# Variants of a minibinder against protein-glutamate methylesterase

The target was a protein-glutamate methylesterase from Pseudomonadota, possibly a single domain of the enzyme.

Target sequence: MQDTSADLKNVVAIGASAGGVRAICDLIKERPAHLDAPIVIAVHSLPDSQLTEVLQAITPLPVKKVEDGDVLQNGCIHVVPGAKHVFFQNGALKLSQLVHDSGFRPSIDALFMTMAAEYGDRAVAVVLSGTLKDGMRGAQVIFDVGGRTIVQDPREAAFDGMPNSIIFNDHPEKVLPAADLGRWLTQELGETE

Starting sequence of the 86-residue minibinder: MSKRERRLKAVRKYIKFIENATDLDPQHKKAFLSLLRTIARELKNGLLTEKEFLHDVDIVEIFMILFGNLKERYIKAYEEFLKGTA

Predicted complex (target, then binder):
């Protein structure tokens, strides 16, 4: 069995809620190729969301909806299905239901927390437009294990609650408009063409 | 003892158990302790609503399920944490 988690230099997880689809599109559109990391996207959305199709229409990168056990691949955008939790485990993505449902599906905190556990200082958290605080706890853990957090500028975000929760409670390395976060990721994580 | 104080005591006891664990993946242990220590700090300072605390307990459960140890002492410590944070 190939151990693909040991080969990854970075892993990116993007969390968003209200206004998140537009922000994700802005981020992806500006630097659509040459990212030397997998991207996992979690948006608070319904199970029949069209997010995968929307993103695939604007980027040449492969975009796929997560199935249980999917292996992370550099340059692939993995979209978490609505109304399910997704976790990082053993170089793969695991879908699950929880016994104690806090009301967030997918949970951005759980995604970030498990990324921190699996990838340590290779973890990169991106928080975009949203109304609540999901992702704040996970971003704290990412910082504590040496990972990095970048956040959409709350003045640009359609909903600034999630960005502000990170800015006020965590240690974001960058606070930028979504398009500029896309350029930053390319510069930091995806040099080659 | 108040509900908050009972919960804080339970979280602190679990932190001590995890700190002393020798057969957990060190990176998983570091992430787990970061979460638990943050919960303890926010409970002490009165900064968690009931909903926020229950969300944190859900994340602890996720971590135990994915990265925990199946030895009886680990299961028992987790069960005491759940009981104390109920």

The site spanned two helical stretches of the target, Asp109 to Tyr119 and Met136 to Val145, a strand around Phe87, and neighboring loops. The binder met it with its second and third helices. All structures and effects on binding described here were computed, not measured.

## 1. Positions 42 and 52

The modeled complex suggested that lysine in place of Glu42, with glutamine in place of Glu52, loosened binding relative to the starting design. The glutamates had formed salt bridges with target Arg137 and Lys133, respectively. Lys42 put a positive charge beside that arginine, and Gln52 had no stable contact. Either mutation could have been costly at this basic patch, and neither was kept.

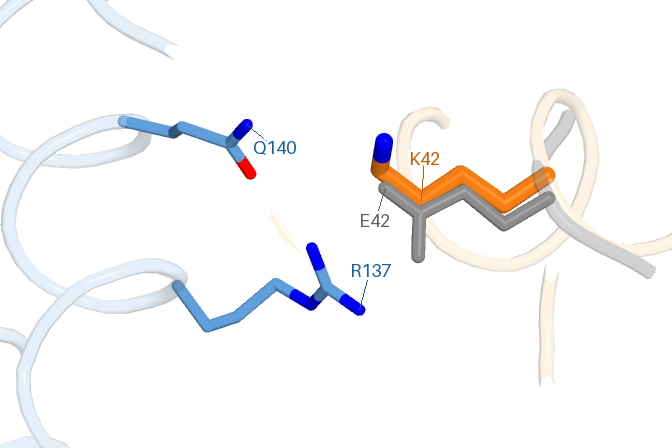
Lysine (orange) in place of binder Glu42 (gray), with target Arg137 and Gln140 (blue). Dashes in these pictures mark polar contacts in a single prediction; some don't hold up in repeat predictions, and the text doesn't count them.

## 2. Positions 38 and 58

For valine in place of Thr38, with alanine in place of Asp58, the prediction was essentially unchanged binding. Val38 retained the threonine's contact with target Arg137 and added Gln140. Ala58 gave up a hydrogen bond to the backbone of target Ser102 and rested against target His100. Gains and losses may have canceled, and the starting design was retained.

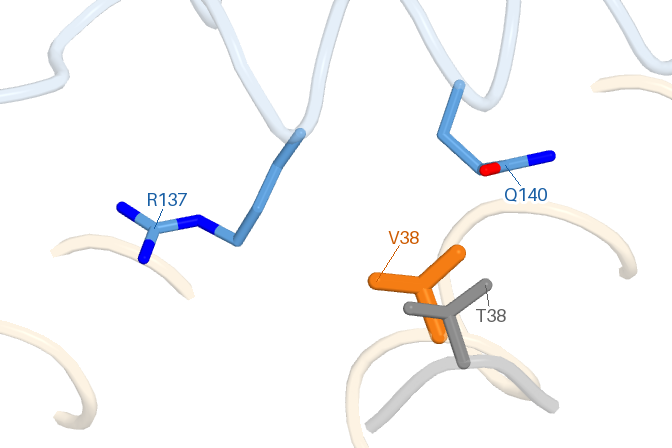
Valine in place of binder Thr38, with target Arg137 and Gln140.

## 3. Positions 27 and 63

Introducing tryptophan in place of Gln27 and tyrosine in place of Phe63 greatly loosened the binder's predicted grip. Gln27 had hydrogen-bonded to the target backbone at Ala117 and Glu118, whereas the tryptophan only lay against target Gly120 and Val145. Tyr63 still touched target Met113 but no longer Ala117. This variant could not separate the two effects and was discarded.

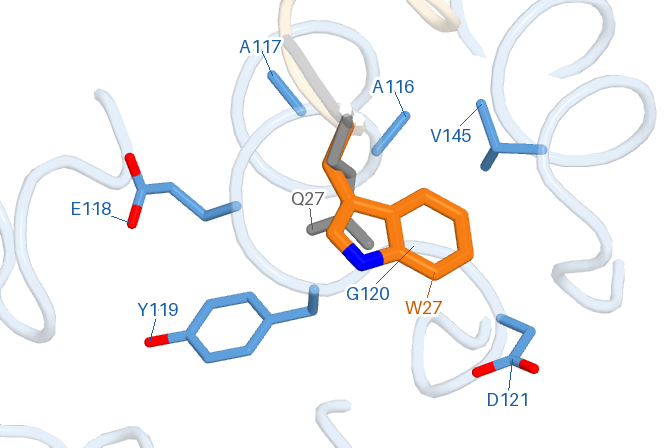
Tryptophan in place of binder Gln27, with target Ala117, Glu118, Gly120 and Val145.

## 4. Position 38

With isoleucine in place of Thr38, the binder was predicted to outbind the starting design by a wide margin. From helix 2, threonine had touched only target Arg137, while isoleucine also reached Gln140. Valine had reached both too, so isoleucine's extra carbon may have covered their aliphatic stems more fully, although valine was never tested alone. This became the best design so far.

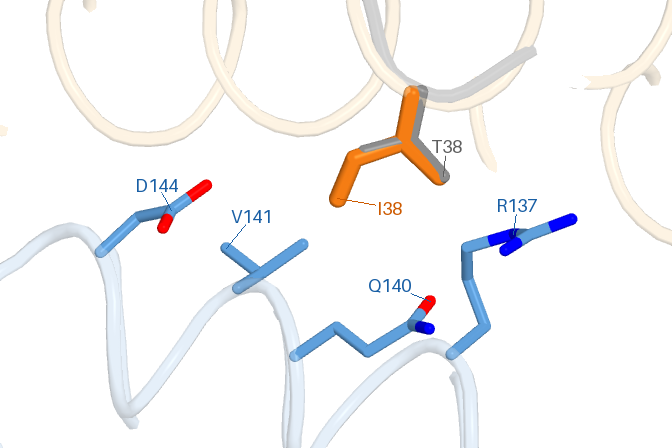
Isoleucine in place of binder Thr38, with target Arg137, Gln140, Val141 and Asp144.

## 5. Position 27

Modeling indicated that isoleucine in place of Gln27 weakened binding relative to the best design so far. The residue's contact shifted from target Gly120 to Ala117, and binder His55 traded its hydrogen bond to target Asp109 for one to Ser107. A flexible polar side chain may suit this edge of the site better than a hydrophobic one. Gln27 was kept.

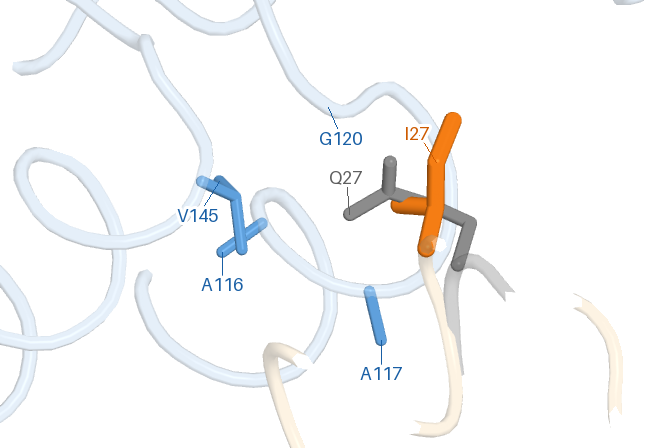
Isoleucine in place of binder Gln27, with target Ala117 and Gly120.

## 6. Positions 31 and 38

Leucine in place of Ala31, with methionine in place of Ile38, was predicted to reduce binding sharply. Ala31 had sat against target Ala117, and Ile38 against target Arg137 and Gln140. The variant could not be placed reliably on the target, so its contacts were unknown. Crowding at position 31 was plausible, but methionine may also have contributed. Both were dropped.

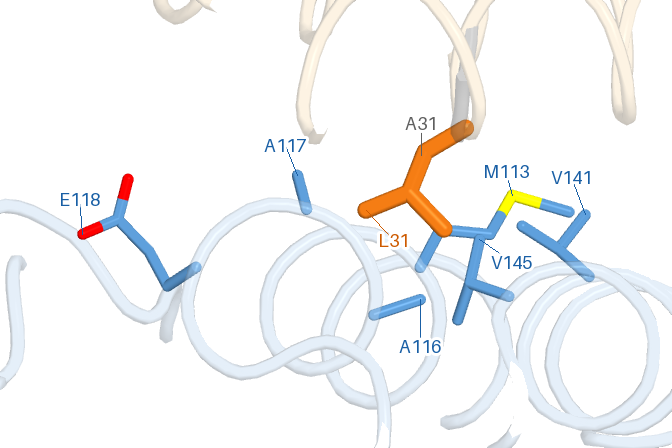
Leucine in place of binder Ala31, overlaid on the earlier design's pose, with target Met113, Ala116 and Ala117.

## 7. Positions 28 and 55

Placing arginine in place of His28 and serine in place of His55 left the computed grip about the same. Arg28 turned a hydrogen bond with target Glu118 into a salt bridge and hydrogen-bonded to target Asn90. Ser55 lost the histidine's hydrogen bond to target Asp109 and only grazed target Asp101 and Ser102. The mutations may have offset each other and were not adopted.

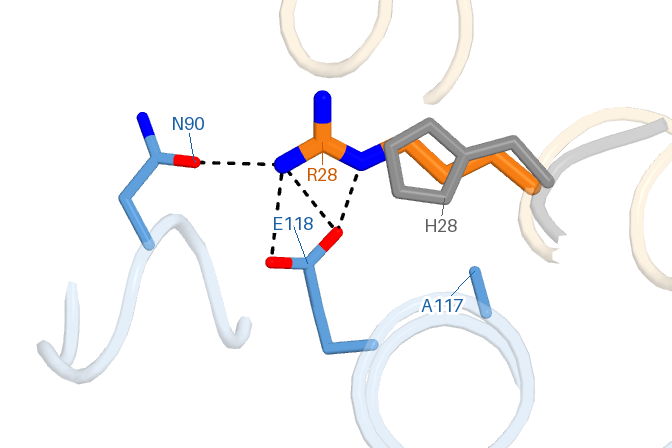
Arginine in place of binder His28, with target Asn90, Ala117 and Glu118.

## 8. Positions 23 and 55

With glutamate in place of Asp23 and serine in place of His55, the modeled binder underperformed the best design so far. Loop position 23 had no lasting target contact before or after. Ser55 touched target Ser102 but again lost Asp109. That loss, this time without Arg28, was a possible cause, though no variant isolated it. Neither mutation was kept.

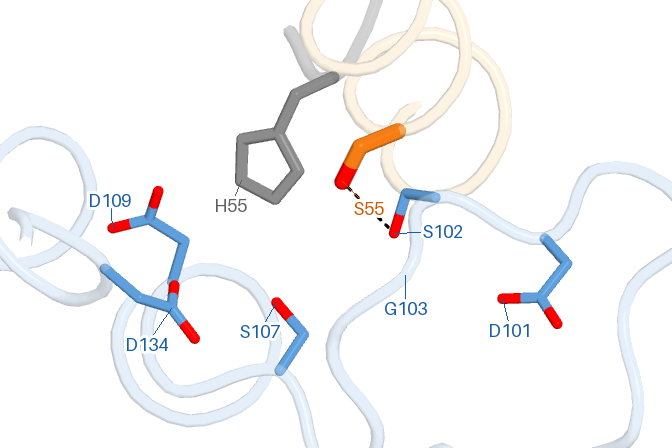
Serine in place of binder His55, with target Ser102, Ser107 and Asp109.

## 9. Position 56

The modeled complex suggested that alanine in place of Asp56 loosened binding. From helix 3, the aspartate had formed a salt bridge with target Arg137, which alanine scarcely reached. The methyl group probably offered too little surface to make up for the lost charge pair, and the variant was set aside.

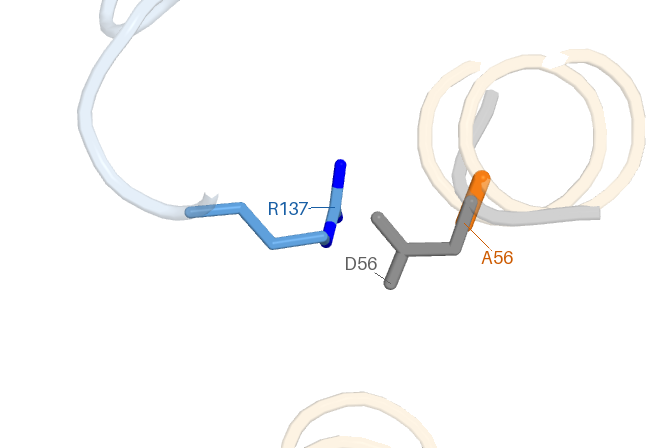
Alanine in place of binder Asp56, with target Arg137.

## 10. Position 31

For tryptophan in place of Ala31, the prediction was far weaker binding. Alanine had fitted against target Ala117, whereas the variant yielded no trustworthy model of the complex. Consistent with the leucine-containing variant, this implied that helix 2 lay too close to the target here to admit a bulky side chain. Ala31 stayed.

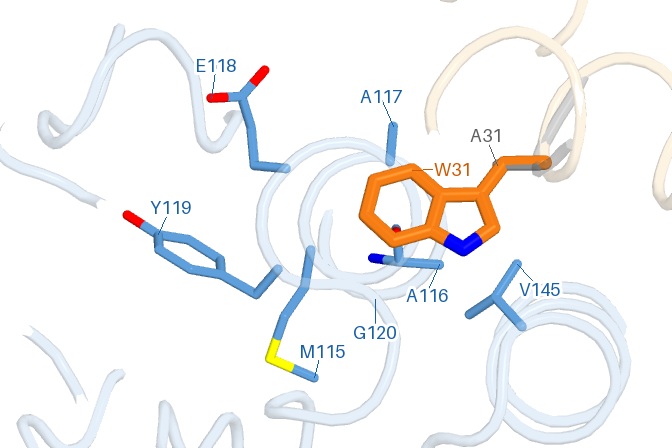
Tryptophan in place of binder Ala31, overlaid on the earlier design's pose, with target Ala116, Ala117 and Val145.

## 11. Positions 51 and 56

Introducing alanine in place of Lys51 and glutamine in place of Asp56 left the predicted grip essentially unchanged. Position 51 went from no stable contact to brushing target Asp101. Gln56 lost the salt bridge but lay along target Arg137 and hydrogen-bonded to target Asp109, while binder Glu52 paired with the arginine. These contacts may have compensated. The variant was not carried forward.

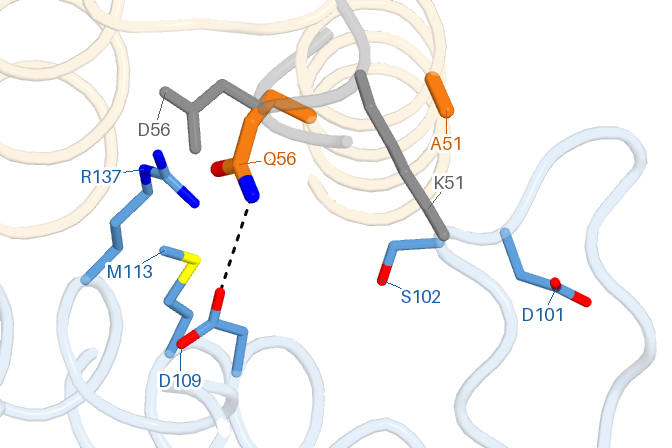
Glutamine in place of binder Asp56 and alanine in place of binder Lys51, with target Asp101, Asp109 and Arg137.

## 12. Positions 28 and 56

With lysine in place of His28 and leucine in place of Asp56, the binder was predicted to outbind the best design so far. Lys28 stayed against target Ala117 and replaced the hydrogen bond to target Glu118 with a salt bridge. Leu56 exchanged a salt bridge for packing against target Arg137, whose charge gained a partner in binder Glu52. Either mutation, or both, could have supplied the gain, and both were carried forward with Ile38.

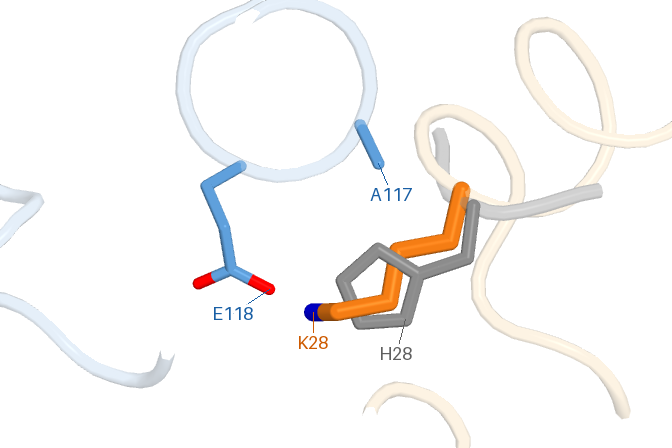
Lysine in place of binder His28, with target Ala117 and Glu118.

## 13. Position 61

Modeling indicated that aspartate in place of Glu61 made little difference to binding. Glutamate had only skimmed target Leu98, and the shorter aspartate made no persistent contact. With the charge preserved at a peripheral position, little seemed to be at stake. Glu61 was retained.

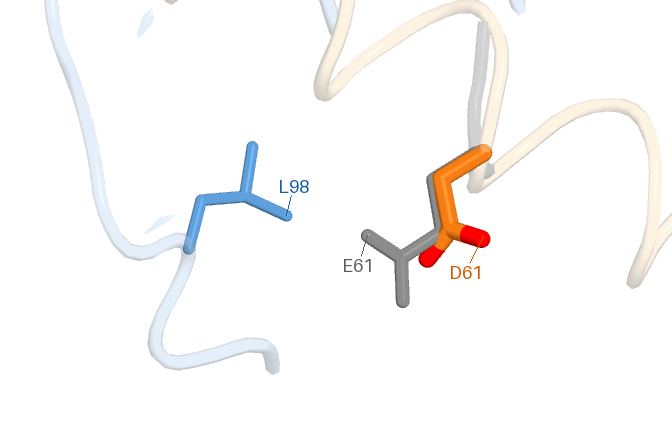
Aspartate in place of binder Glu61, with target Leu98.

## 14. Position 63

Tyrosine in place of Phe63, on its own, was predicted to have no clear effect on binding. The ring stayed against target Met113 and Ala117 and added a hydrogen bond to the methionine's backbone, perhaps just repaying the cost of burying a hydroxyl. This pointed to Trp27 as the likelier liability in variant 3, although the backgrounds differed. Phe63 was kept.

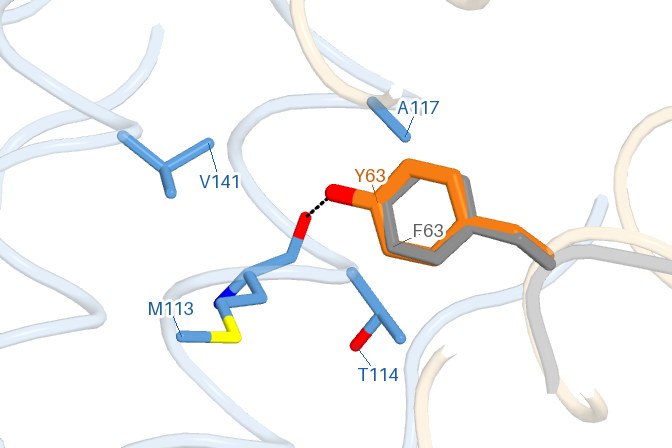
Tyrosine in place of binder Phe63, with target Met113 and Ala117.

## 15. Position 54

Substituting phenylalanine in place of Leu54 left the computed grip much as it was. Both side chains rested against target His100, and the larger ring found no additional partner. The mutation was not adopted.

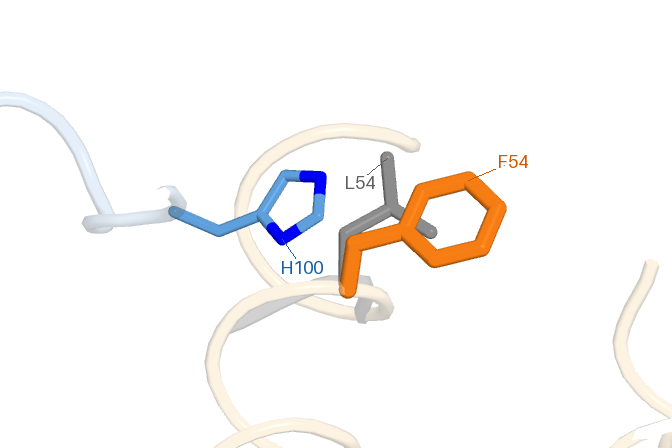
Phenylalanine in place of binder Leu54, with target His100.

## The resulting design and the target's preferences

The best design overall was variant 12, which carried Lys28, Ile38 and Leu56 and was predicted to bind far better than the start.

Final sequence: MSKRERRLKAVRKYIKFIENATDLDPQKKKAFLSLLRIIARELKNGLLTEKEFLHLVDIVEIFMILFGNLKERYIKAYEEFLKGTA

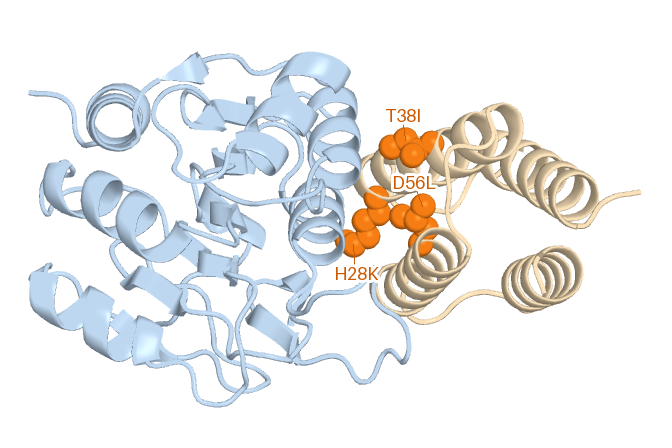
The final complex, with the target pale blue, the binder pale orange and the side chains that differ from the start as orange spheres.

The predictions favored hydrophobic packing bordered by complementary charges. In the confidently modeled final complex, binder Leu35, Ile59 and Phe63 covered target Met113, while binder Ile62 and Leu66 covered target Phe87. Of these, only position 63 was varied, and it tolerated tyrosine.

The clearest preference was for isoleucine at binder position 38, against target Arg137 and Gln140. Position 56 fared better with side chains that engaged that arginine, by charge or by packing, than with alanine. Paired mutations gave more tentative support for glutamates at 42 and 52, histidine at 55, and lysine at 28 opposite target Glu118. The predictions argued against bulk at position 31, hydrophobic replacements for Gln27, and loss of negative charge at positions 42 and 52, facing the target's basic patch.